# Side-chain swaps in a nanobody against 3-isopropylmalate dehydratase

The target is 3-isopropylmalate dehydratase from Priestia, an enzyme of leucine biosynthesis. The sequence used here may cover only one domain.

Target sequence: MSGAISIISIIPYTYVERKIKRTQKVTIQHSKDMCLYTDNIQTENDCFHINSIFDISYKCVSKESGFLYLHTNQGMFAYTIHTDPAAFIAAYKDIKKKG

Starting nanobody: QVQLVESGGGPVEAGGSLRLSCAASGRTSSIGFMAWFRQAPGKEREFLSVLRWDTGKTSIADSVKGRFTMSRDPAKITVYLQMNGLKPEDTAVYYCAALSEPEGGGRLGVSQFDDWGQGTQVTVSS

Computed backbone of the complex, before any changes:
């Protein structure tokens, strides 16, 4: 992360790491932050320039969880979220309007 | 628990076109995503395209963007890969894959897909 750029919006996401070791499936859950800046979105493993993102959408799976989808020029990325993404998506759309 | 059957492969001349189909059966109500991958001889399986089932929205790999298009027929529970401008480098076994629910931590890649077809061979001659 470089420059004096303030976080505009932040949403926590979790993911499940599945491992198959001989005969046993092992499941590990991680919690990380997705941070929106003026010109990019930063996650644990990826940095998406705003111009690389075609759309951000979500799908509710239960009362307490859903998926945030980033539709990018590098494919689709899916992030499990447990909070309402409306403020994050609205902030993203505001940035896209300004260009 | 989803069975996938690819079809439509075969030999084709460079510059030609093919349309691959992948029909799903079994517990198809659980499908969240369907995708196309390919594997060239001696190489690892390469992501090509993924479709989110409830919306029909797709993402496509940069390497084939502009030439390949993924689509679906929800009534037949079938996805398609339209391949135009084929090159010898596109020679590979093409696989269909299905995923009910992503792990949620990044890219929808090979390791996340639960069900796979047996593949269909595409051979592009120069």
């Amino acid at each position: 992360m470089s420059g004096a750029i303030s976080i505009i919006s932040i949403i926590p996401y979790t993911y499940v790491e599945r491992k198959i070791k001989r005969t046993q499936k092992v499941t590990i859950q991680h919690s990380k932050d997705m941070c929106l800046y003026t010109d990019n979105i930063q996650t644990e493993n990826d940095c998406f320039h705003i111009n690389s993102i075609f759309d951000i959408s979500y799908k509710c799976v239960s009362k307490e969880s859903g998926f945030l989808y980033l539709h990018t020029n590098q494919g689709m990325f899916a992030y499990t979220i447990h909070t309402d993404p409306a403020a994050f998506i609205a902030a993203y759309k505001d940035i896209k309007k300004k260009g | 628990q989803v069975q996938l059957v690819e079809s439509g492969g075969g030999p084709v001349e460079a510059g030609g076109s093919l349309r691959l189909s992948c029909a799903a059966s079994g517990r198809t109500s659980s499908i969240g995503f369907m995708a196309w991958f390919r594997q060239a001889p001696g190489k690892e399986r390469e992501f090509l395209s993924v479709l989110r089932w409830d919306t029909g929205k797709t993402s496509i790999a940069d390497s084939v963007k502009g030439r390949f298009t993924m689509s679906r027929d929800p009534a037949k529970i079938t996805v398609y890969l339209q391949m135009n401008g084929l090159k010898p480098e596109d020679t590979a076994v093409y696989y269909c894959a299905a995923l009910s629910e992503p792990e949620g931590g990044g890219r929808l890649g090979v390791s996340q897909f639960d069900d796979w077809g047996q593949g269909t061979q595409v051979t592009v001659s120069s």

The site lies mostly on the target's β-strands. It offers a hydrophobic surface made of Phe67, Tyr69, Met76, Phe77 and Ala78, charges at Arg18, Asp55 and Lys59, and a short loop from Asn73 to Gly75.

The binder is a 126-residue nanobody, numbered sequentially rather than by an antibody scheme. All structures and binding effects here are computer predictions, not measurements. Each mutant is built from and compared with the parent sequence, meaning the best design so far, and its swaps carry forward only if it improves on that parent.

## 1. Arg107→Trp

The Arg107→Trp mutant is predicted to show much weaker binding than the parent sequence. In the binder's CDR3, Arg107 lies against target Phe77 and hydrogen-bonds to the backbone of target Gln74. With tryptophan, no reliable complex emerges. Its broad, rigid indole may not fit where the flexible arginine does.

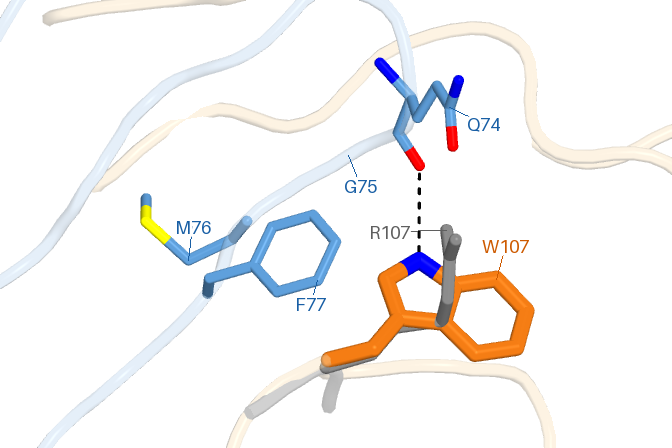
Arg107→Trp near Gln74, Met76 and Phe77, with the old side chain in gray, the new one in orange and target residues in blue. Each close-up shows one of several predicted models, with close polar atoms joined by dashes; the text follows the consensus of the predictions, so the two can differ.

## 2. Arg107→Pro

The Arg107→Pro mutant should, by prediction, bind less tightly than the parent. Proline has no donor for target Gln74 and little reach toward Phe77, and its ring restricts the CDR3 backbone. Any of these could explain the loss, but the mutant's placement is too uncertain to say.

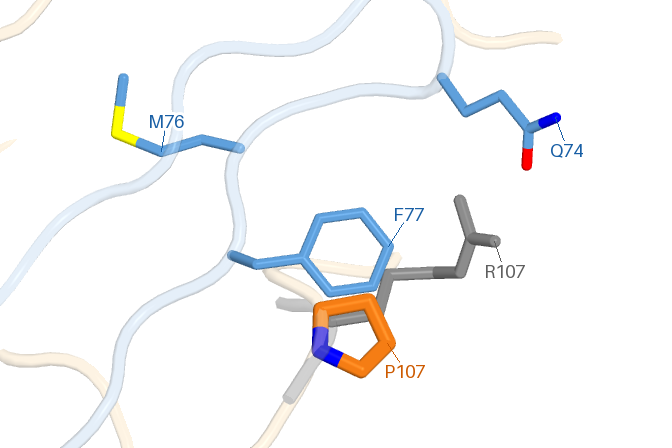
Arg107→Pro beside target Gln74, Met76 and Phe77.

## 3. Arg107→Ile and Leu108→Tyr

The likely effect of Arg107→Ile with Leu108→Tyr is that predicted binding gets much weaker. Binder Leu108 pairs its backbone with target Met76 while its side chain nestles against Met76 and Ala78. Tyrosine adds bulk there, and isoleucine removes the polar group at 107. No dependable pose results, and the two effects cannot be separated.

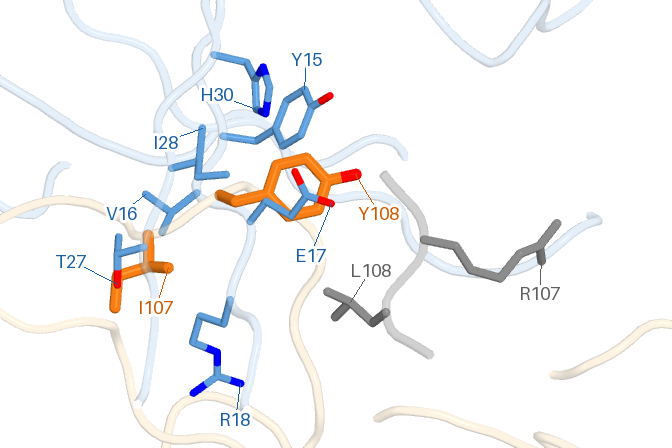
Arg107→Ile and Leu108→Tyr laid onto the parent's pose, with target Tyr15 to Arg18, Thr27, Ile28 and His30.

## 4. Glu103→Ala

Glu103→Ala is expected to give far weaker binding than the parent. Glu103, in CDR3, forms a salt bridge with target Arg18. Alanine has neither the charge nor the length to do so, and the mutant finds no convincing position, suggesting that this ion pair helps anchor the loop.

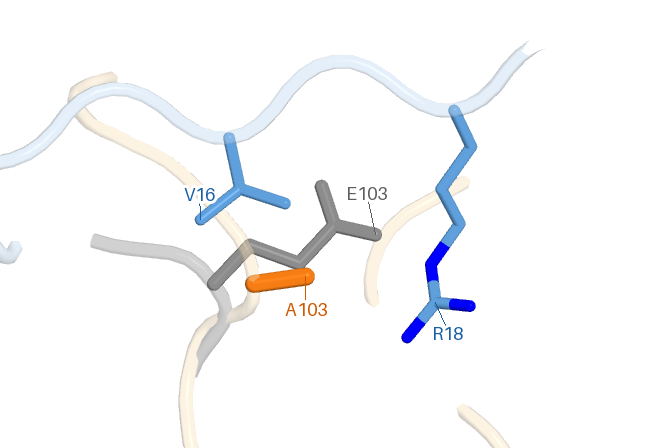
Glu103→Ala near target Val16 and Arg18.

## 5. Val50→Tyr and Arg107→Lys

With Val50→Tyr and Arg107→Lys, the nanobody is expected to bind much less tightly. Val50, in CDR2, only grazes target Met76, and tyrosine is considerably larger. Lysine keeps the charge at 107 but lacks arginine's flat guanidinium group, which suits an aromatic neighbor like target Phe77. The complex is poorly defined, and either swap could be responsible.

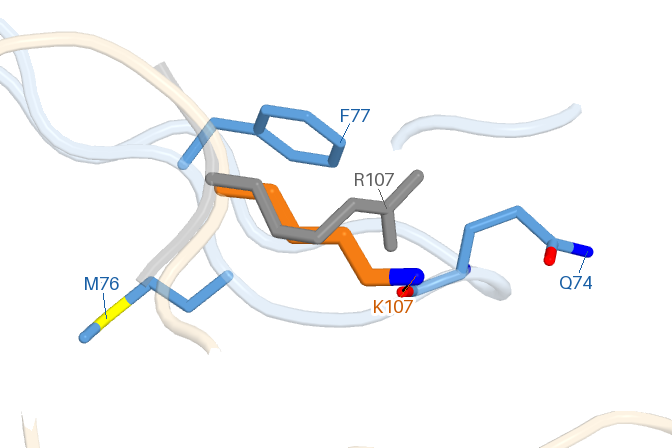
The Arg107→Lys swap with target Gln74, Met76 and Phe77.

## 6. Pro102→Ile and Arg107→Trp

The predicted effect of Pro102→Ile plus Arg107→Trp is a steep drop in binding. The ring of CDR3's Pro102 rests on target Phe67 and Ala78, and isoleucine keeps the hydrophobic character without the backbone constraint. No trustworthy pose appears, but Trp107 does the same by itself, so we learn little about isoleucine.

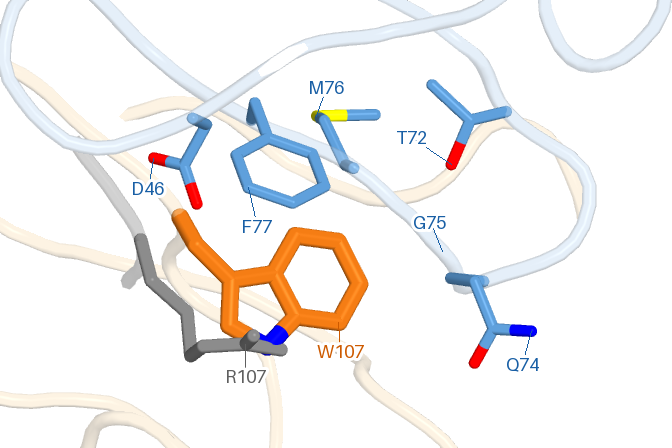
The Arg107→Trp swap among target Asp46, Thr72 and Gln74 to Phe77.

## 7. Phe33→Tyr

The Phe33→Tyr mutant will presumably bind far more weakly, going by the model. Phe33, in CDR1, sits against target Tyr69 and Met76. Adding just a hydroxyl leaves the binder without a clear placement, perhaps because this nonpolar spot has no room or hydrogen-bond partner for it.

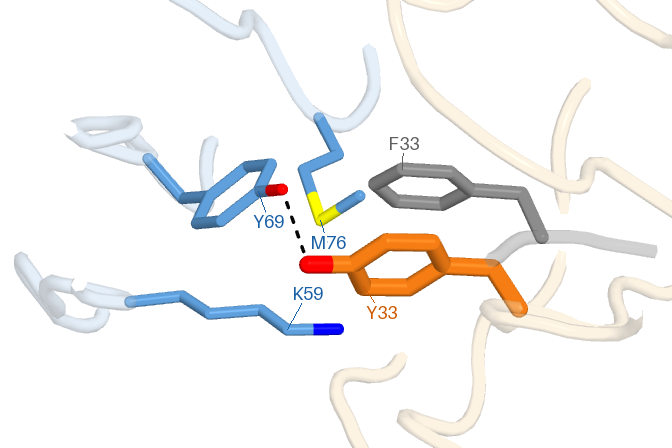
Phe33→Tyr next to target Lys59, Tyr69 and Met76.

## 8. Ser111→Arg

The Ser111→Arg mutant should bind more tightly than the parent, according to the prediction. Neither side chain at this CDR3 position makes lasting contact with the target. Elsewhere, binder Ser59 gains a hydrogen bond to the backbone of target Thr72, so the benefit may be indirect, through a shift in how the nanobody sits. Arg111 joins the parent sequence.

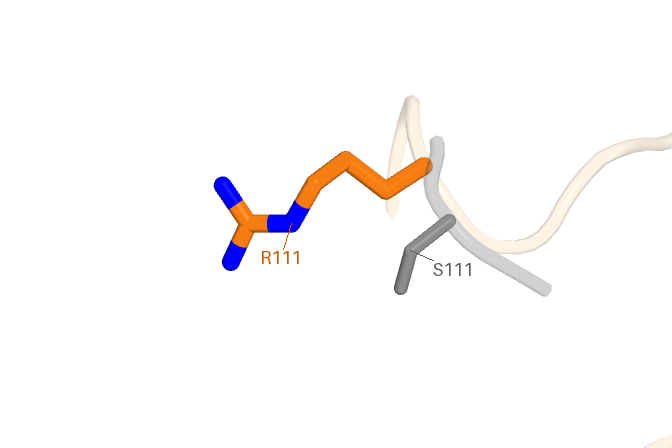
Ser111→Arg, with no target residue close enough to draw.

## 9. Pro102→Phe

The likely effect of Pro102→Phe is much weaker predicted binding than the new parent's. An aromatic ring could in principle stack with target Phe67, yet the model cannot settle on a complex. Proline's compact fit against Phe67 and Ala78, or the bend it gives CDR3, may matter more than extra hydrophobic surface.

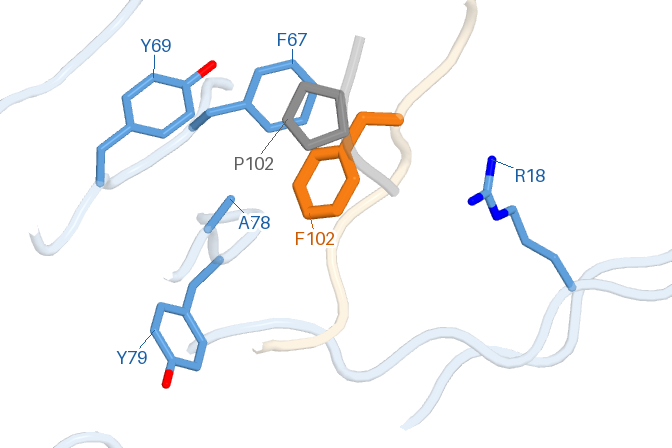
Pro102→Phe with target Arg18, Phe67, Tyr69, Ala78 and Tyr79.

## 10. Leu108→Phe

The Leu108→Phe mutant is predicted to show far weaker binding than the parent. Phenylalanine still touches target Met76 and Ala78, but the backbone hydrogen bond from 108 to Met76 disappears.

The surroundings rearrange too. Binder Phe47 loses contact with target Gln74 and Gly75. Binder Ser59 trades its hydrogen bond to the Thr72 backbone for one to the Met76 backbone and now touches Gly75, while binder Arg52 meets Met76. The larger ring seems to nudge the nanobody out of position, and the new contacts apparently do not compensate.

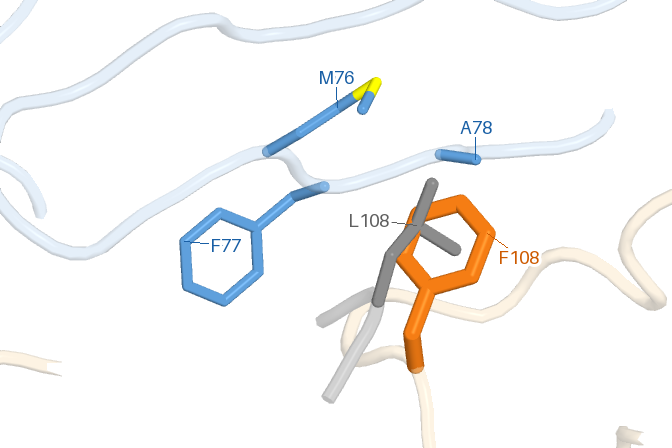
Leu108→Phe beside target Met76, Phe77 and Ala78.

## 11. Pro102→Asp

The Pro102→Asp mutant is expected to bind much less tightly than the parent. Aspartate would put a charge against nonpolar target Phe67 and Ala78 while also freeing the backbone. Both are plausible reasons why no well-defined complex forms.

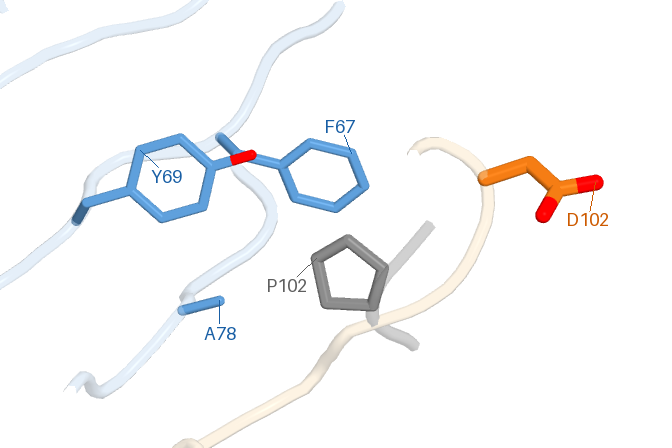
Pro102→Asp laid onto the parent's pose, with target Phe67, Tyr69 and Ala78.

## 12. Pro102→Val

The predicted effect of Pro102→Val is that binding gets far weaker. Valine is nonpolar and close to proline in size, so it might cover target Phe67 and Ala78, yet its pose is unreliable too. Since large, charged and small replacements all fare badly, the common cause is probably the loss of proline's ring and the loop shape it sets.

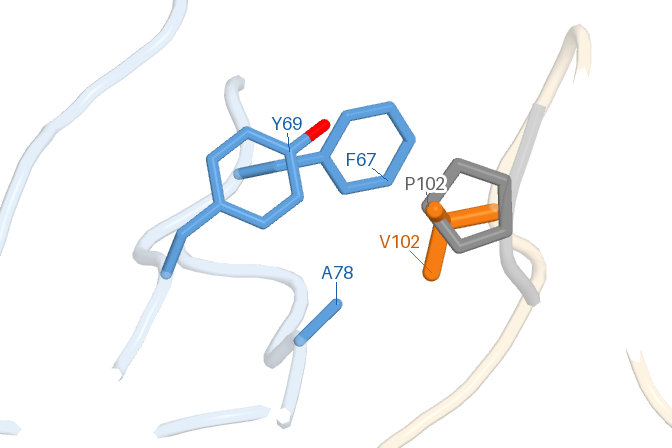
Pro102→Val near target Phe67, Tyr69 and Ala78.

## 13. Gly104→Gln and Gly105→Tyr

The Gly104→Gln, Gly105→Tyr mutant will presumably have much weaker modelled binding. In CDR3, Gly104 skims target Tyr15, Phe67 and Ala78 to Thr80, while Gly105 forms a backbone hydrogen bond with Ala78. With side chains added, the binder has no credible placement. Crowding or lost backbone freedom could explain it, at either position.

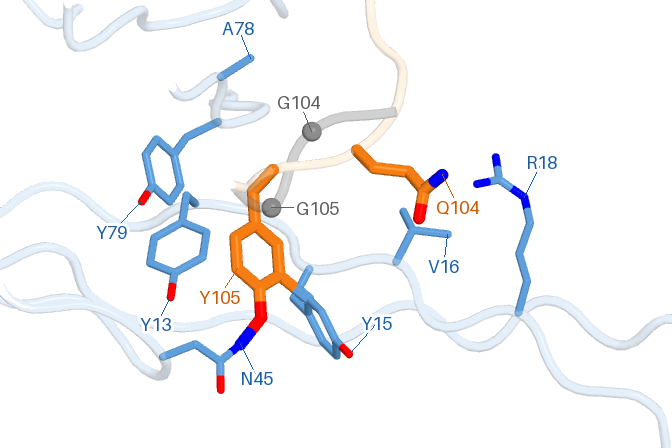
Gly104→Gln and Gly105→Tyr among target residues including Tyr15, Arg18, Ala78 and Tyr79.

## 14. Arg107→Phe

Arg107→Phe should leave predicted binding far below the parent's. Phenylalanine could pair with the ring of target Phe77, but it offers nothing to the Gln74 backbone, and the model gives no firm pose. As with tryptophan, a large hydrophobic ring seems a poor substitute for a polar side chain here.

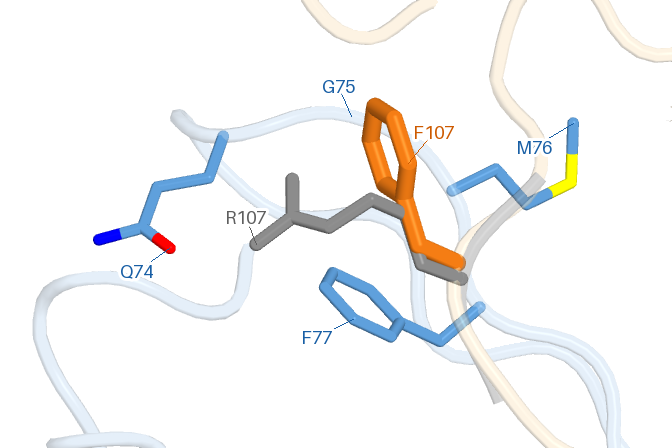
Arg107→Phe alongside target Gln74 to Phe77.

## 15. Gly104→Ile

The likely effect of Gly104→Ile is a sharp fall in predicted binding. Glycine's light contacts around target Ala78 to Thr80 might look like a gap to fill, but isoleucine leaves the complex unresolved. The loop probably passes too close for a branched side chain, or needs backbone angles that favor glycine.

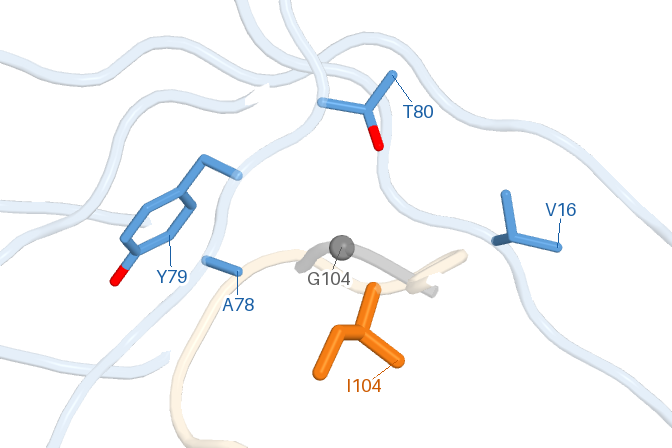
Gly104→Ile near target Val16, Ala78, Tyr79 and Thr80.

## 16. Thr58→Pro

The Thr58→Pro mutant is predicted to show stronger binding than the parent. Thr58, in CDR2, only brushes target His71, and proline makes no persistent contact, so the contacts do not explain the gain. Proline may stiffen the stretch carrying binder Lys57 and Ser59, which both touch the target. Pro58 is kept alongside Arg111.

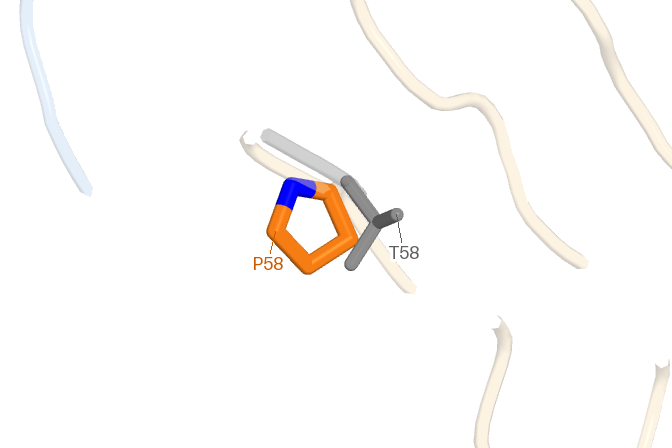
Thr58→Pro, with no target residue within drawing range.

## 17. Pro102→Leu and Gly106→Arg

Together, Pro102→Leu and Gly106→Arg are expected to make the nanobody bind much less tightly. Leucine removes the proline ring beside target Phe67. Arginine adds a long, charged side chain where Gly106 pairs its backbone with target Ala78. The pose becomes uncertain, and because other swaps at 102 cause this alone, we cannot judge Arg106 separately.

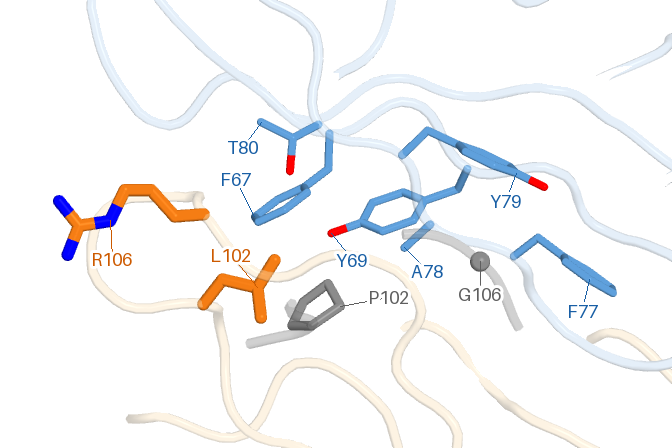
Pro102→Leu and Gly106→Arg laid onto the parent's pose, with target Phe67, Tyr69 and Phe77 to Thr80.

## 18. Arg107→His

The likely effect of Arg107→His is that predicted binding gets neither stronger nor weaker. In the current parent, Arg107 leans on target Phe77 but no longer hydrogen-bonds to Gln74. Histidine keeps the Phe77 contact and restores the bond to the Gln74 backbone. Its small, flat, polar ring appears to fit, but without a net gain the parent stays unchanged.

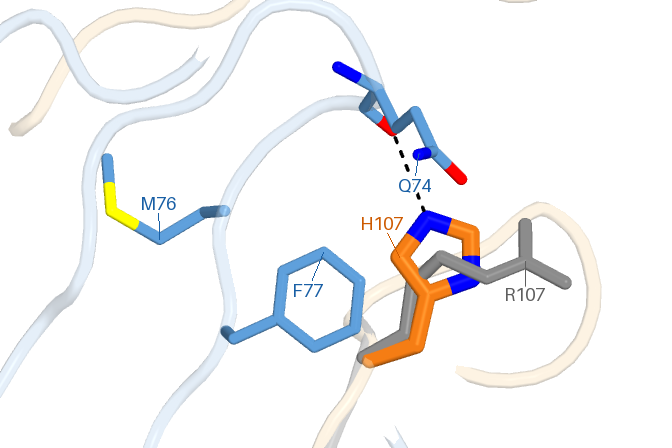
Arg107→His with target Gln74, Met76 and Phe77.

## 19. Gly32→Ala and Arg107→His

The Gly32→Ala, Arg107→His mutant will presumably bind more strongly than the parent, as computed. His107 again meets target Phe77 and the Gln74 backbone, while position 32, in CDR1, has no regular target contact before or after. Binder Asp54 gains a salt bridge with target Lys59, whereas binder Glu101 loses touch with Phe67, and Pro102 with Ala78.

Since histidine alone makes no clear difference, the gain points to Ala32, by itself or in combination with His107. Alanine may steady CDR1 next to Phe33. Both swaps carry forward.

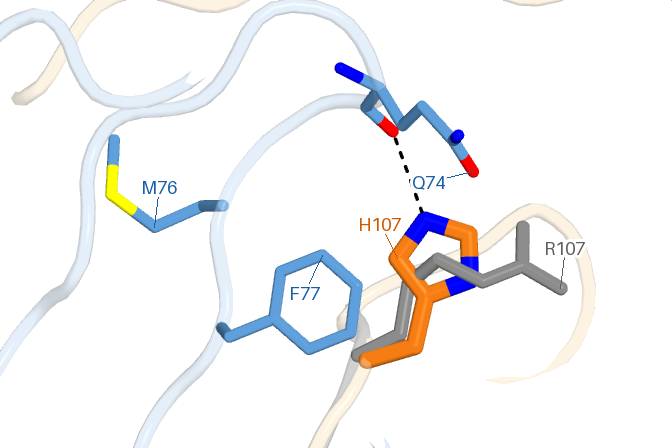
The Arg107→His swap in this mutant, beside target Gln74, Met76 and Phe77.

## The resulting design

The best design overall carries Gly32→Ala, Thr58→Pro, Arg107→His and Ser111→Arg. It is predicted to bind far better than the starting nanobody, though confidence in its modelled interface is only moderate.

Final sequence: QVQLVESGGGPVEAGGSLRLSCAASGRTSSIAFMAWFRQAPGKEREFLSVLRWDTGKPSIADSVKGRFTMSRDPAKITVYLQMNGLKPEDTAVYYCAALSEPEGGGHLGVRQFDDWGQGTQVTVSS

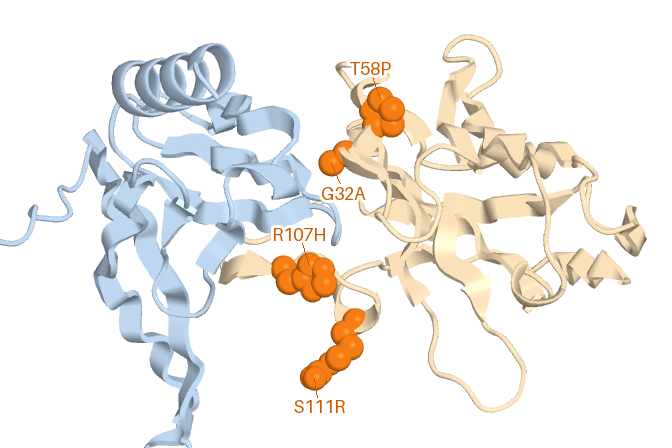
The whole final complex, with the target in pale blue, the binder in pale orange and the side chains that differ from the start as orange spheres.

## What this target wants from a binder

The predictions favor a CDR3 that runs close along the target's strand, with binder Gly105 and Gly106 bonding backbone to backbone with Ala78, and Leu108 with Met76. They favor proline at 102 against target Phe67, an acid at 103 for target Arg18, glycine at 104 and leucine at 108. At 107, arginine and histidine are both accommodated, probably because each has a flat, polar group that can lie against target Phe77.

Outside CDR3, binder Phe33 covers target Tyr69 and Met76, while Phe47 and Val50 supply nonpolar contact from Gln74 to Met76. Polar residues complete the modelled interface. Binder Asp54 and Lys57 pair with target Lys59 and Asp55, and binder Arg52, Ser59 and Asp62 hydrogen-bond to target Ser57, the Thr72 backbone and Asn73, respectively. None of these polar positions is tested by a swap.

The predictions disfavor replacing Pro102, removing the charge at 103, or adding a hydroxyl at 33, bulk at 104 or an aromatic ring at 108. Tryptophan, phenylalanine and proline also do poorly at 107. The predictions favor keeping the central contacts and tuning residues that make no steady contact themselves, as with Ala32, Pro58 and Arg111.